The target was the flagellar protein FliT from Coprothermobacter.

Target sequence: MEGVDALLKRYSELLDDVIDAISHSDLDKVSKYVLVLQDVITLIAQELEEHPEEKHKHADTVKVIHEKQQKIISLLELQAQDLLREVEETTNTYQARKTYEQNKGIR

Starting nanobody, numbered sequentially along the chain: EVQLVESGGGQVETGGSLRLSCQASGSISDFRFMAWFRQRPGKEREFVATILSRDDVTTYGSSVKGRFTISRDNAKSTVYLQMNSLKPEDTAVYYCYAARKSSDSWGQGTQVTVSS

Backbone model:
Amino acid sequence: MEGVDALLKRYSELLDDVIDAISHSDLDKVSKYVLVLQDVITLIAQELEEHPEEKHKHADTVKVIHEKQQKIISLLELQAQDLLREVEETTNTYQARKTYEQNKGIR
Amino acid sequence: EVQLVESGGGQVETGGSLRLSCQASGSISDFRFMAWFRQRPGKEREFVATILSRDDVTTYGSSVKGRFTISRDNAKSTVYLQMNSLKPEDTAVYYCYAARKSSDSWGQGTQVTVSS
Repeated sequence: MEGVDALLKRYSELLDDVIDAISHSDLDKVSKYVLVLQDVITLIAQELEEHPEEKHKHADTVKVIHEKQQKIISLLELQAQDLLREVEETTNTYQARKTYEQNKGIR
Repeated sequence: EVQLVESGGGQVETGGSLRLSCQASGSISDFRFMAWFRQRPGKEREFVATILSRDDVTTYGSSVKGRFTISRDNAKSTVYLQMNSLKPEDTAVYYCYAARKSSDSWGQGTQVTVSS
């Protein structure tokens, strides 16, 4: 019989894989894992509802999982900010080049 | 590198059944999970079912839950998708996916066509 302990362990291991994938900019892998993680957390929640006396037993593990989830969100936000900064830099370079080319054409 | 080969696709009438197979070319002991995805005509690839490694926990997309069953045979390095009560909406190319710690693998896909 597979218990909530096994599901929580698997969920936590998948979160570590996602953290690693984000660190290597492998967002395709992240997207595949997130779909599976969403289903696994739903199954965990159902098992805990059916066995409420076990909720306190897992409190520390759930806290670690929450911390990993928050780390994933933070890493994705940093990556999004970096991409937006690169777009802004490209846009600024294009505008400067366009202005320079227009001024040369005043001949 | 692990190769995945799907088989078992074909044409079937509404209400019929098919069983898809996905055979890996090597050991599947390192996999985190194996899954089936599908791409319906004109749609993006979508999740169908997954099986977690070592503990055989399964999950399903809402449109197939109760009709499809994912399973595996570790001795044959094979994952199966039993598809029952098929509908025209299930017409798609079905892809096998294997997630490993450092990499992932896709099969080439197998066509399933459900006629009315």

All structures and binding outcomes were computed and would need testing by experiment.

## Variant 1

In the binder's CDR3, arginine 100 and lysine 101 were both changed to tryptophan. Their backbones had hydrogen-bonded to target Lys29, and that of Arg100 also to target Tyr33. Predicted binding was reduced, and no reliable complex emerged. Two adjacent bulky rings may have disturbed the loop.

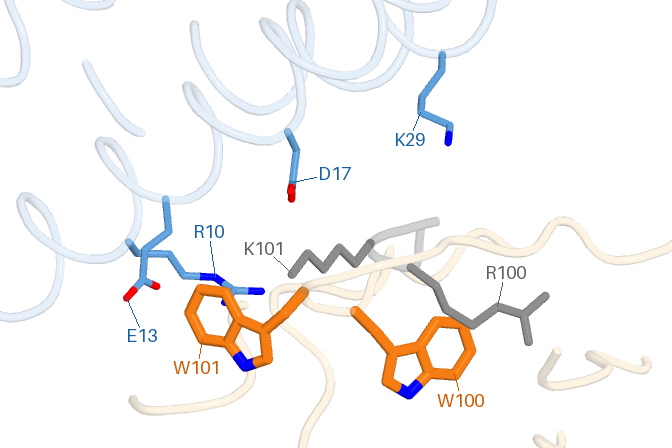
Binder arginine 100 and lysine 101 to tryptophan (old side chains gray, new orange), with target Asp17 and Lys29 (blue). In every panel, a dashed line is a polar contact in that particular model; some don't hold up in repeat predictions, and the text doesn't count them.

## Variant 2

The edits were phenylalanine 33 to methionine in CDR1 and aspartate 104 to asparagine in CDR3. The ring had rested against target Leu14, Tyr33 and Val36, while the aspartate only grazed target Lys29. The variant came out behind in the prediction. Its placement was uncertain, but flexible methionine may have suited that hydrophobic patch less well.

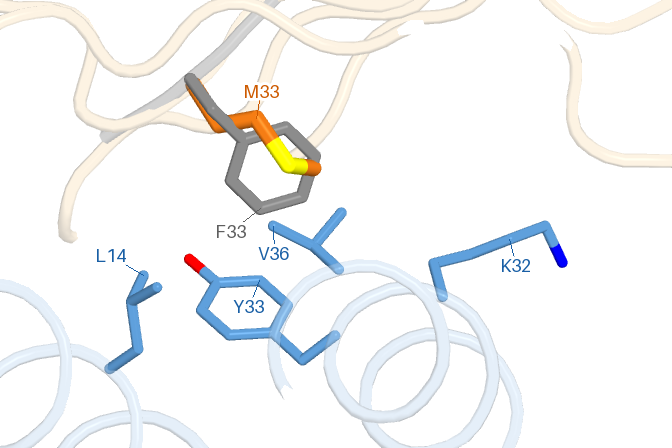
Binder phenylalanine 33 to methionine, overlaid on the parent's pose, with target Leu14, Tyr33 and Val36.

## Variant 3

In CDR2, leucine 52 was changed to phenylalanine and valine 57 to isoleucine. The leucine had touched target Arg10 and Val40, and the valine target Leu7. Predicted binding improved, making this the new parent. Binder Phe52 additionally reached target Leu14, and Ile57 reached target Ala6, suggesting that the larger hydrophobic pair covered the helices more fully.

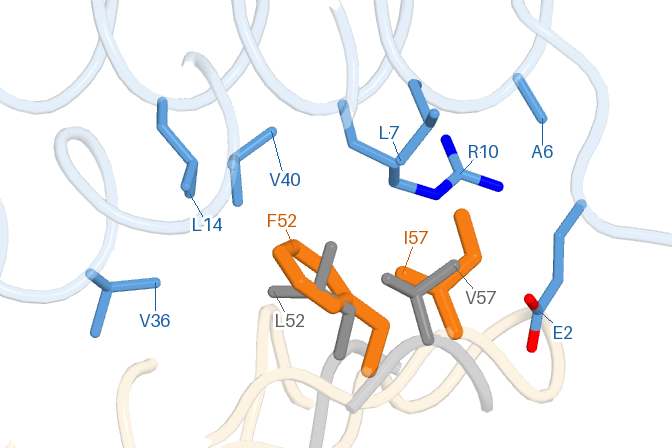
Binder leucine 52 to phenylalanine and valine 57 to isoleucine, with target Ala6, Leu7, Arg10, Leu14 and Val40.

## Variant 4

Binder phenylalanine 52, lying against target Arg10, Leu14 and Val40, was changed to tryptophan. The variant greatly underperformed in silico and could not be placed reliably. The double ring was probably too large for this site.

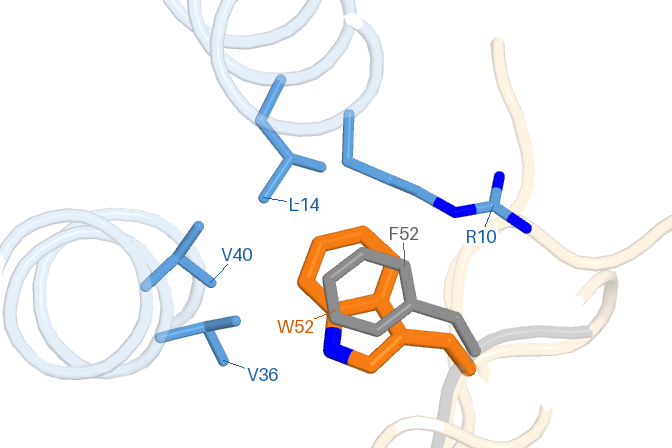
Binder phenylalanine 52 to tryptophan, with target Arg10, Leu14, Val36 and Val40.

## Variant 5

Serine 103 in CDR3, which only brushed target Lys29, was changed to isoleucine. Predicted binding was essentially unchanged, and the parent was kept. Isoleucine made the same marginal contact, so its hydrophobic surface apparently went unused.

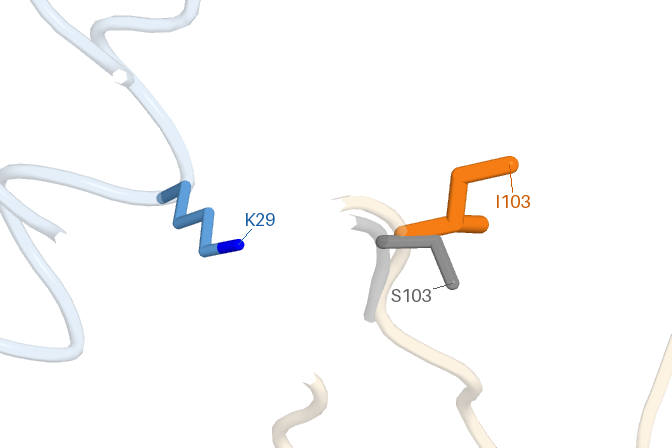
Binder serine 103 to isoleucine, with target Lys29.

## Variant 6

This variant combined arginine 54 to glycine in CDR2 with arginine 100 to serine. Binder Arg54 had lain against the like-charged target Arg10, while the Arg100 backbone bonded to target Lys29 and Tyr33. The prediction was about level, and neither edit was retained. Binder Ser53 gained a backbone hydrogen bond to target Arg10, but Ser100 lacked the bond to target Tyr33, and binder Arg32 lost contact with target Glu13. Reduced repulsion may have been offset by these losses.

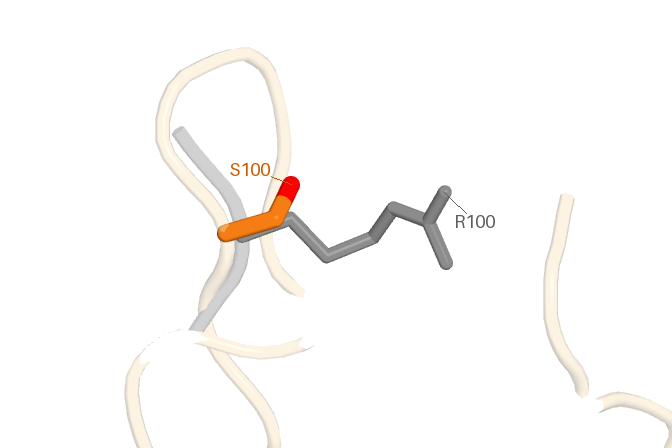
Binder arginine 100 to serine, with no target residue near enough to show.

## Variant 7

In CDR3, serine 102 was changed to tryptophan and aspartate 104 to glutamate. The serine had scarcely reached target Lys29, and the aspartate had sat near target Asp28. The variant came out ahead in the prediction and became the parent. Binder Trp102 met target Asp20, and Glu104 lay against target Lys29, although near the like-charged target Asp26. Longer reach probably helped, through either edit or both.

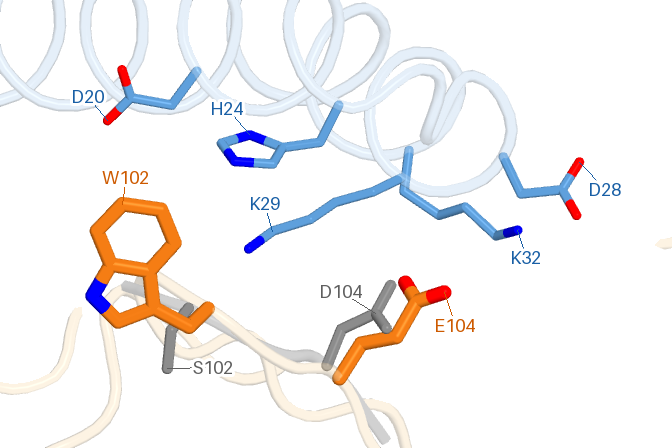
Binder serine 102 to tryptophan and aspartate 104 to glutamate, with target Asp20, Asp28 and Lys29.

## Variant 8

Aspartate 56 to alanine in CDR2 was paired with arginine 100 to serine. The aspartate's backbone had bonded to the like-charged target Glu2, and the arginine's to target Lys29 and Tyr33. The edits were predicted to strengthen binding and were carried forward. The backbone bonds persisted, and binder Lys101 gained contact with target Asp17, while Trp102 left target Asp20. Less repulsion or a resettled CDR3 could have been responsible.

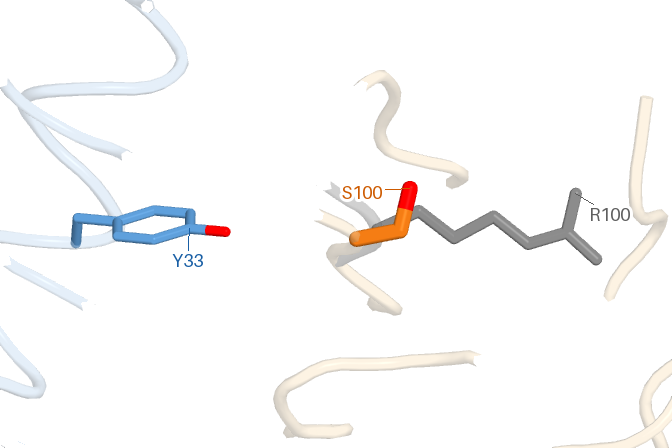
Binder arginine 100 to serine, with target Tyr33.

## Variant 9

Binder lysine 101, which touched target Asp17 and bonded through its backbone to target Lys29, was changed to asparagine. Predicted binding was sharply reduced. The backbone bond survived, but the Asp17 contact vanished, as did binder Arg32's contact with target Leu14 and binder Thr59's hydrogen bond to target Asp39. This acidic region seemed to need a long, positive side chain.

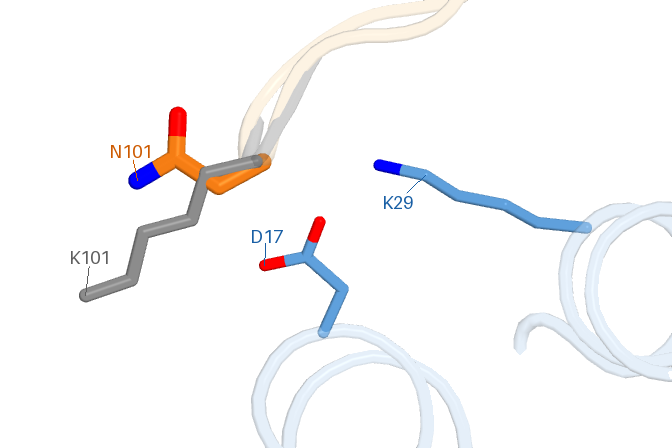
Binder lysine 101 to asparagine, with target Asp17 and Lys29.

## Variant 10

The binder edits were phenylalanine 52 to valine and, in CDR3, tyrosine 97 to phenylalanine. Phe52 had contacted target Arg10, Leu14, Val36 and Val40, and Tyr97 target Lys32. The variant fell far behind in the prediction, with no dependable structure for the complex. Valine probably underfilled the site, although losing the tyrosine hydroxyl may also have mattered.

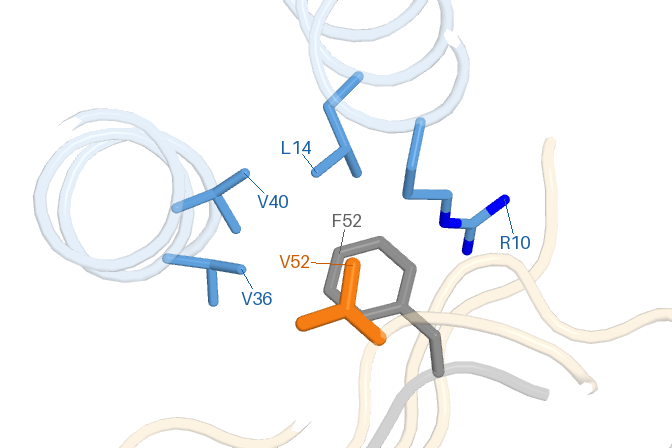
Binder phenylalanine 52 to valine, with target Arg10, Leu14, Val36 and Val40.

## Variant 11

Binder tyrosine 97 was changed to arginine and glutamate 104 to aspartate. They had rested against target Lys32 and Lys29, respectively. The pair was predicted to weaken binding greatly and gave no clear binding mode. Arginine may have been repelled by the target lysines, and aspartate had less reach.

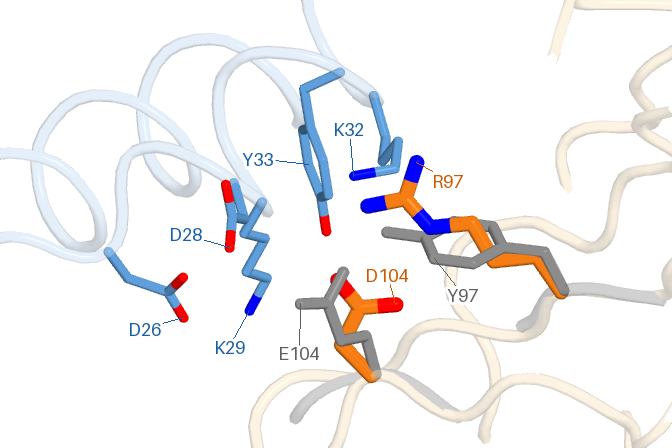
Binder tyrosine 97 to arginine and glutamate 104 to aspartate, overlaid on the parent's pose, with target Lys29 and Lys32.

## Variant 12

Binder lysine 101, still contacting target Asp17 and Lys29, was changed to arginine. This variant outperformed the parent in silico and replaced it. Arg101 kept those contacts and added a salt bridge to target Asp20, while binder Glu104 gained one to target Lys32. Arginine's longer side chain and broad charged tip probably spanned the two aspartates better.

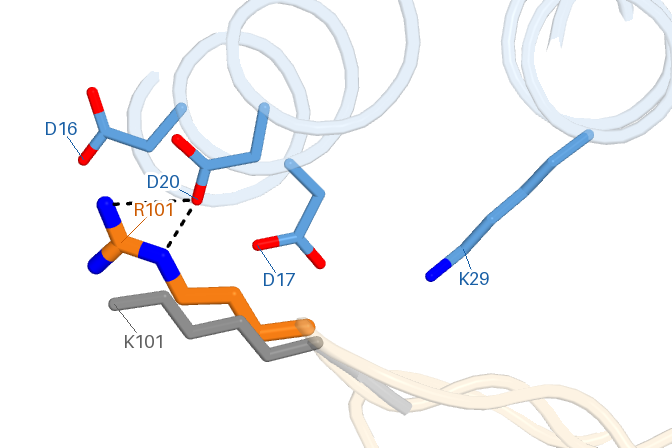
Binder lysine 101 to arginine, with target Asp17, Asp20 and Lys29.

## Variant 13

In CDR2, threonine 50 was changed to valine and alanine 56 to isoleucine. They had touched target Val36 and Glu2, respectively. Predicted binding was reduced. Both new residues kept these contacts, leaving no local explanation, although binder Glu104 lost its salt bridge to target Lys32.

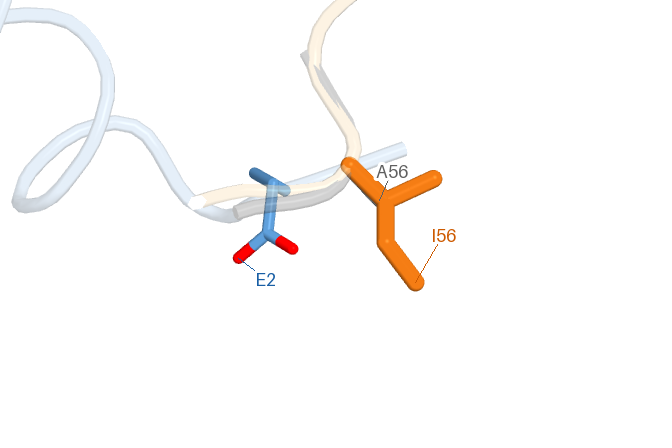
Binder alanine 56 to isoleucine, with target Glu2.

## Variant 14

The binder edits were isoleucine 57 to valine and serine 100 to arginine. The isoleucine had contacted target Glu2, Ala6, Leu7 and Arg10, and the serine's backbone had bonded to target Lys29 and Tyr33. The variant came out far behind in the prediction, without a trustworthy placement. Both edits restored starting residues, suggesting that at least one of their replacements had become important.

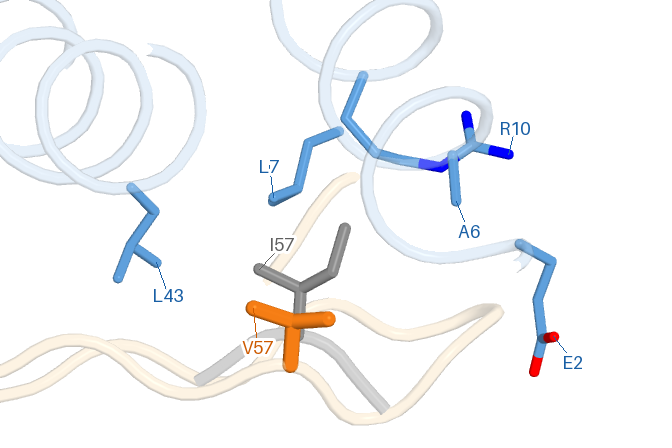
Binder isoleucine 57 to valine, with target Glu2, Ala6, Leu7 and Arg10.

## Variant 15

In CDR3, serine 100 was changed to tyrosine and arginine 101 to threonine. Both backbones had bonded to target Lys29, and the arginine had engaged target Asp17 and Asp20. Predicted binding was greatly reduced, and the complex was poorly defined. Losing the positive charge was a likely cause, though tyrosine's bulk may have contributed.

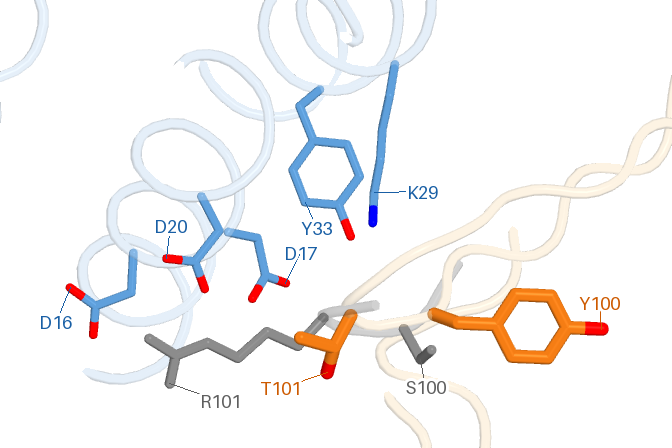
Binder serine 100 to tyrosine and arginine 101 to threonine, with target Asp17, Asp20, Lys29 and Tyr33.

## Variant 16

Alanine 56 to arginine was combined with threonine 59 to asparagine in CDR2. The alanine had touched target Glu2, and the threonine had hydrogen-bonded to target Asp39. In silico, the variant underperformed by a wide margin, and its contacts could not be assigned. Asparagine may have missed the hydrogen bond, or arginine may have crowded the loop.

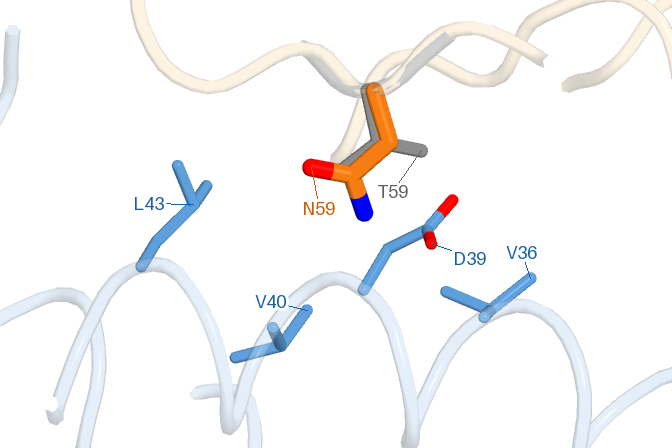
Binder threonine 59 to asparagine, overlaid on the parent's pose, with target Val36 and Asp39.

## Variant 17

Binder alanine 56 was changed to aspartate and tryptophan 102 to asparagine. The alanine had touched target Glu2, and the tryptophan was again against target Asp20. Predicted binding stayed about the same, and the parent was retained. Asp56 kept the backbone bond to target Glu2 despite their like charges, while Asn102 only grazed target Lys29. Neither the alanine nor the ring appeared essential.

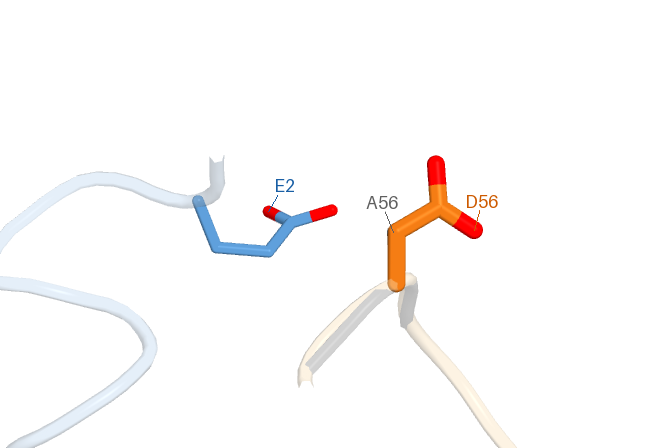
Binder alanine 56 to aspartate, with target Glu2.

## Variant 18

The binder edits were isoleucine 57 to leucine and tyrosine 97 to isoleucine. Ile57 had nestled among target Glu2, Ala6, Leu7 and Arg10, and Tyr97 against target Lys32. The edits were predicted to weaken binding severely, and no convincing complex formed. Altered branching, loss of the aromatic ring, or both may have spoiled the fit.

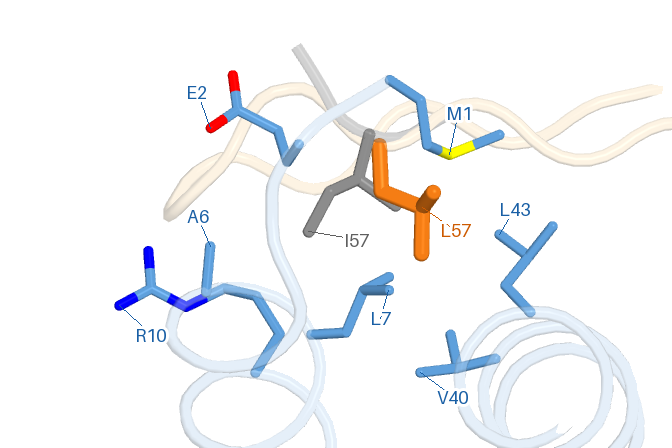
Binder isoleucine 57 to leucine, overlaid on the parent's pose, with target Glu2, Ala6, Leu7 and Arg10.

## The final design

Variant 12 was the best design, far ahead of the start in the prediction and with a confidently modelled interface. It carried Phe52, Ala56, Ile57, Ser100, Arg101, Trp102 and Glu104.

Final sequence: EVQLVESGGGQVETGGSLRLSCQASGSISDFRFMAWFRQRPGKEREFVATIFSRDAITTYGSSVKGRFTISRDNAKSTVYLQMNSLKPEDTAVYYCYAASRWSESWGQGTQVTVSS

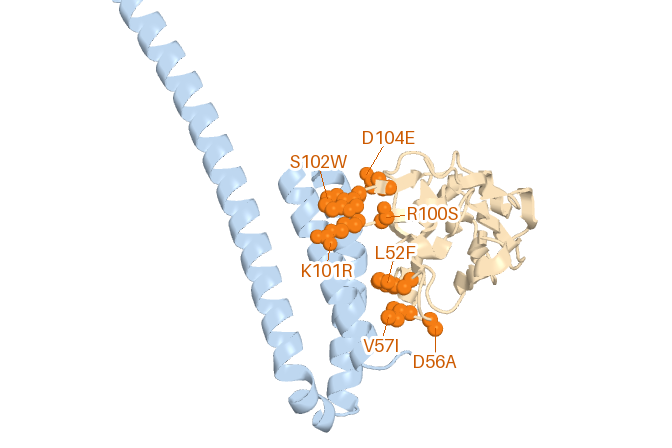
The final complex, with the target pale blue, the binder pale orange and side chains that differ from the start as orange spheres.

The predictions most clearly favored a long, positive side chain at binder position 101, preferably arginine, facing target Asp17 and Asp20. They also favored closely fitted hydrophobic residues: binder Phe33 and Phe52 over target Leu14 and Val36, and Ile57 beside target Ala6 and Leu7. Binder Tyr97 and Glu104 suited the target lysines, Thr59 suited target Asp39, and a small Ser100 sufficed for backbone hydrogen bonds. Apart from positions 52 and 101, these preferences rested on paired edits.

The predictions disfavored tryptophan at binder position 52 and short, neutral residues at 101. Less certainly, they argued against valine at 52, bulky residues at 56 or 100, and replacing Tyr97.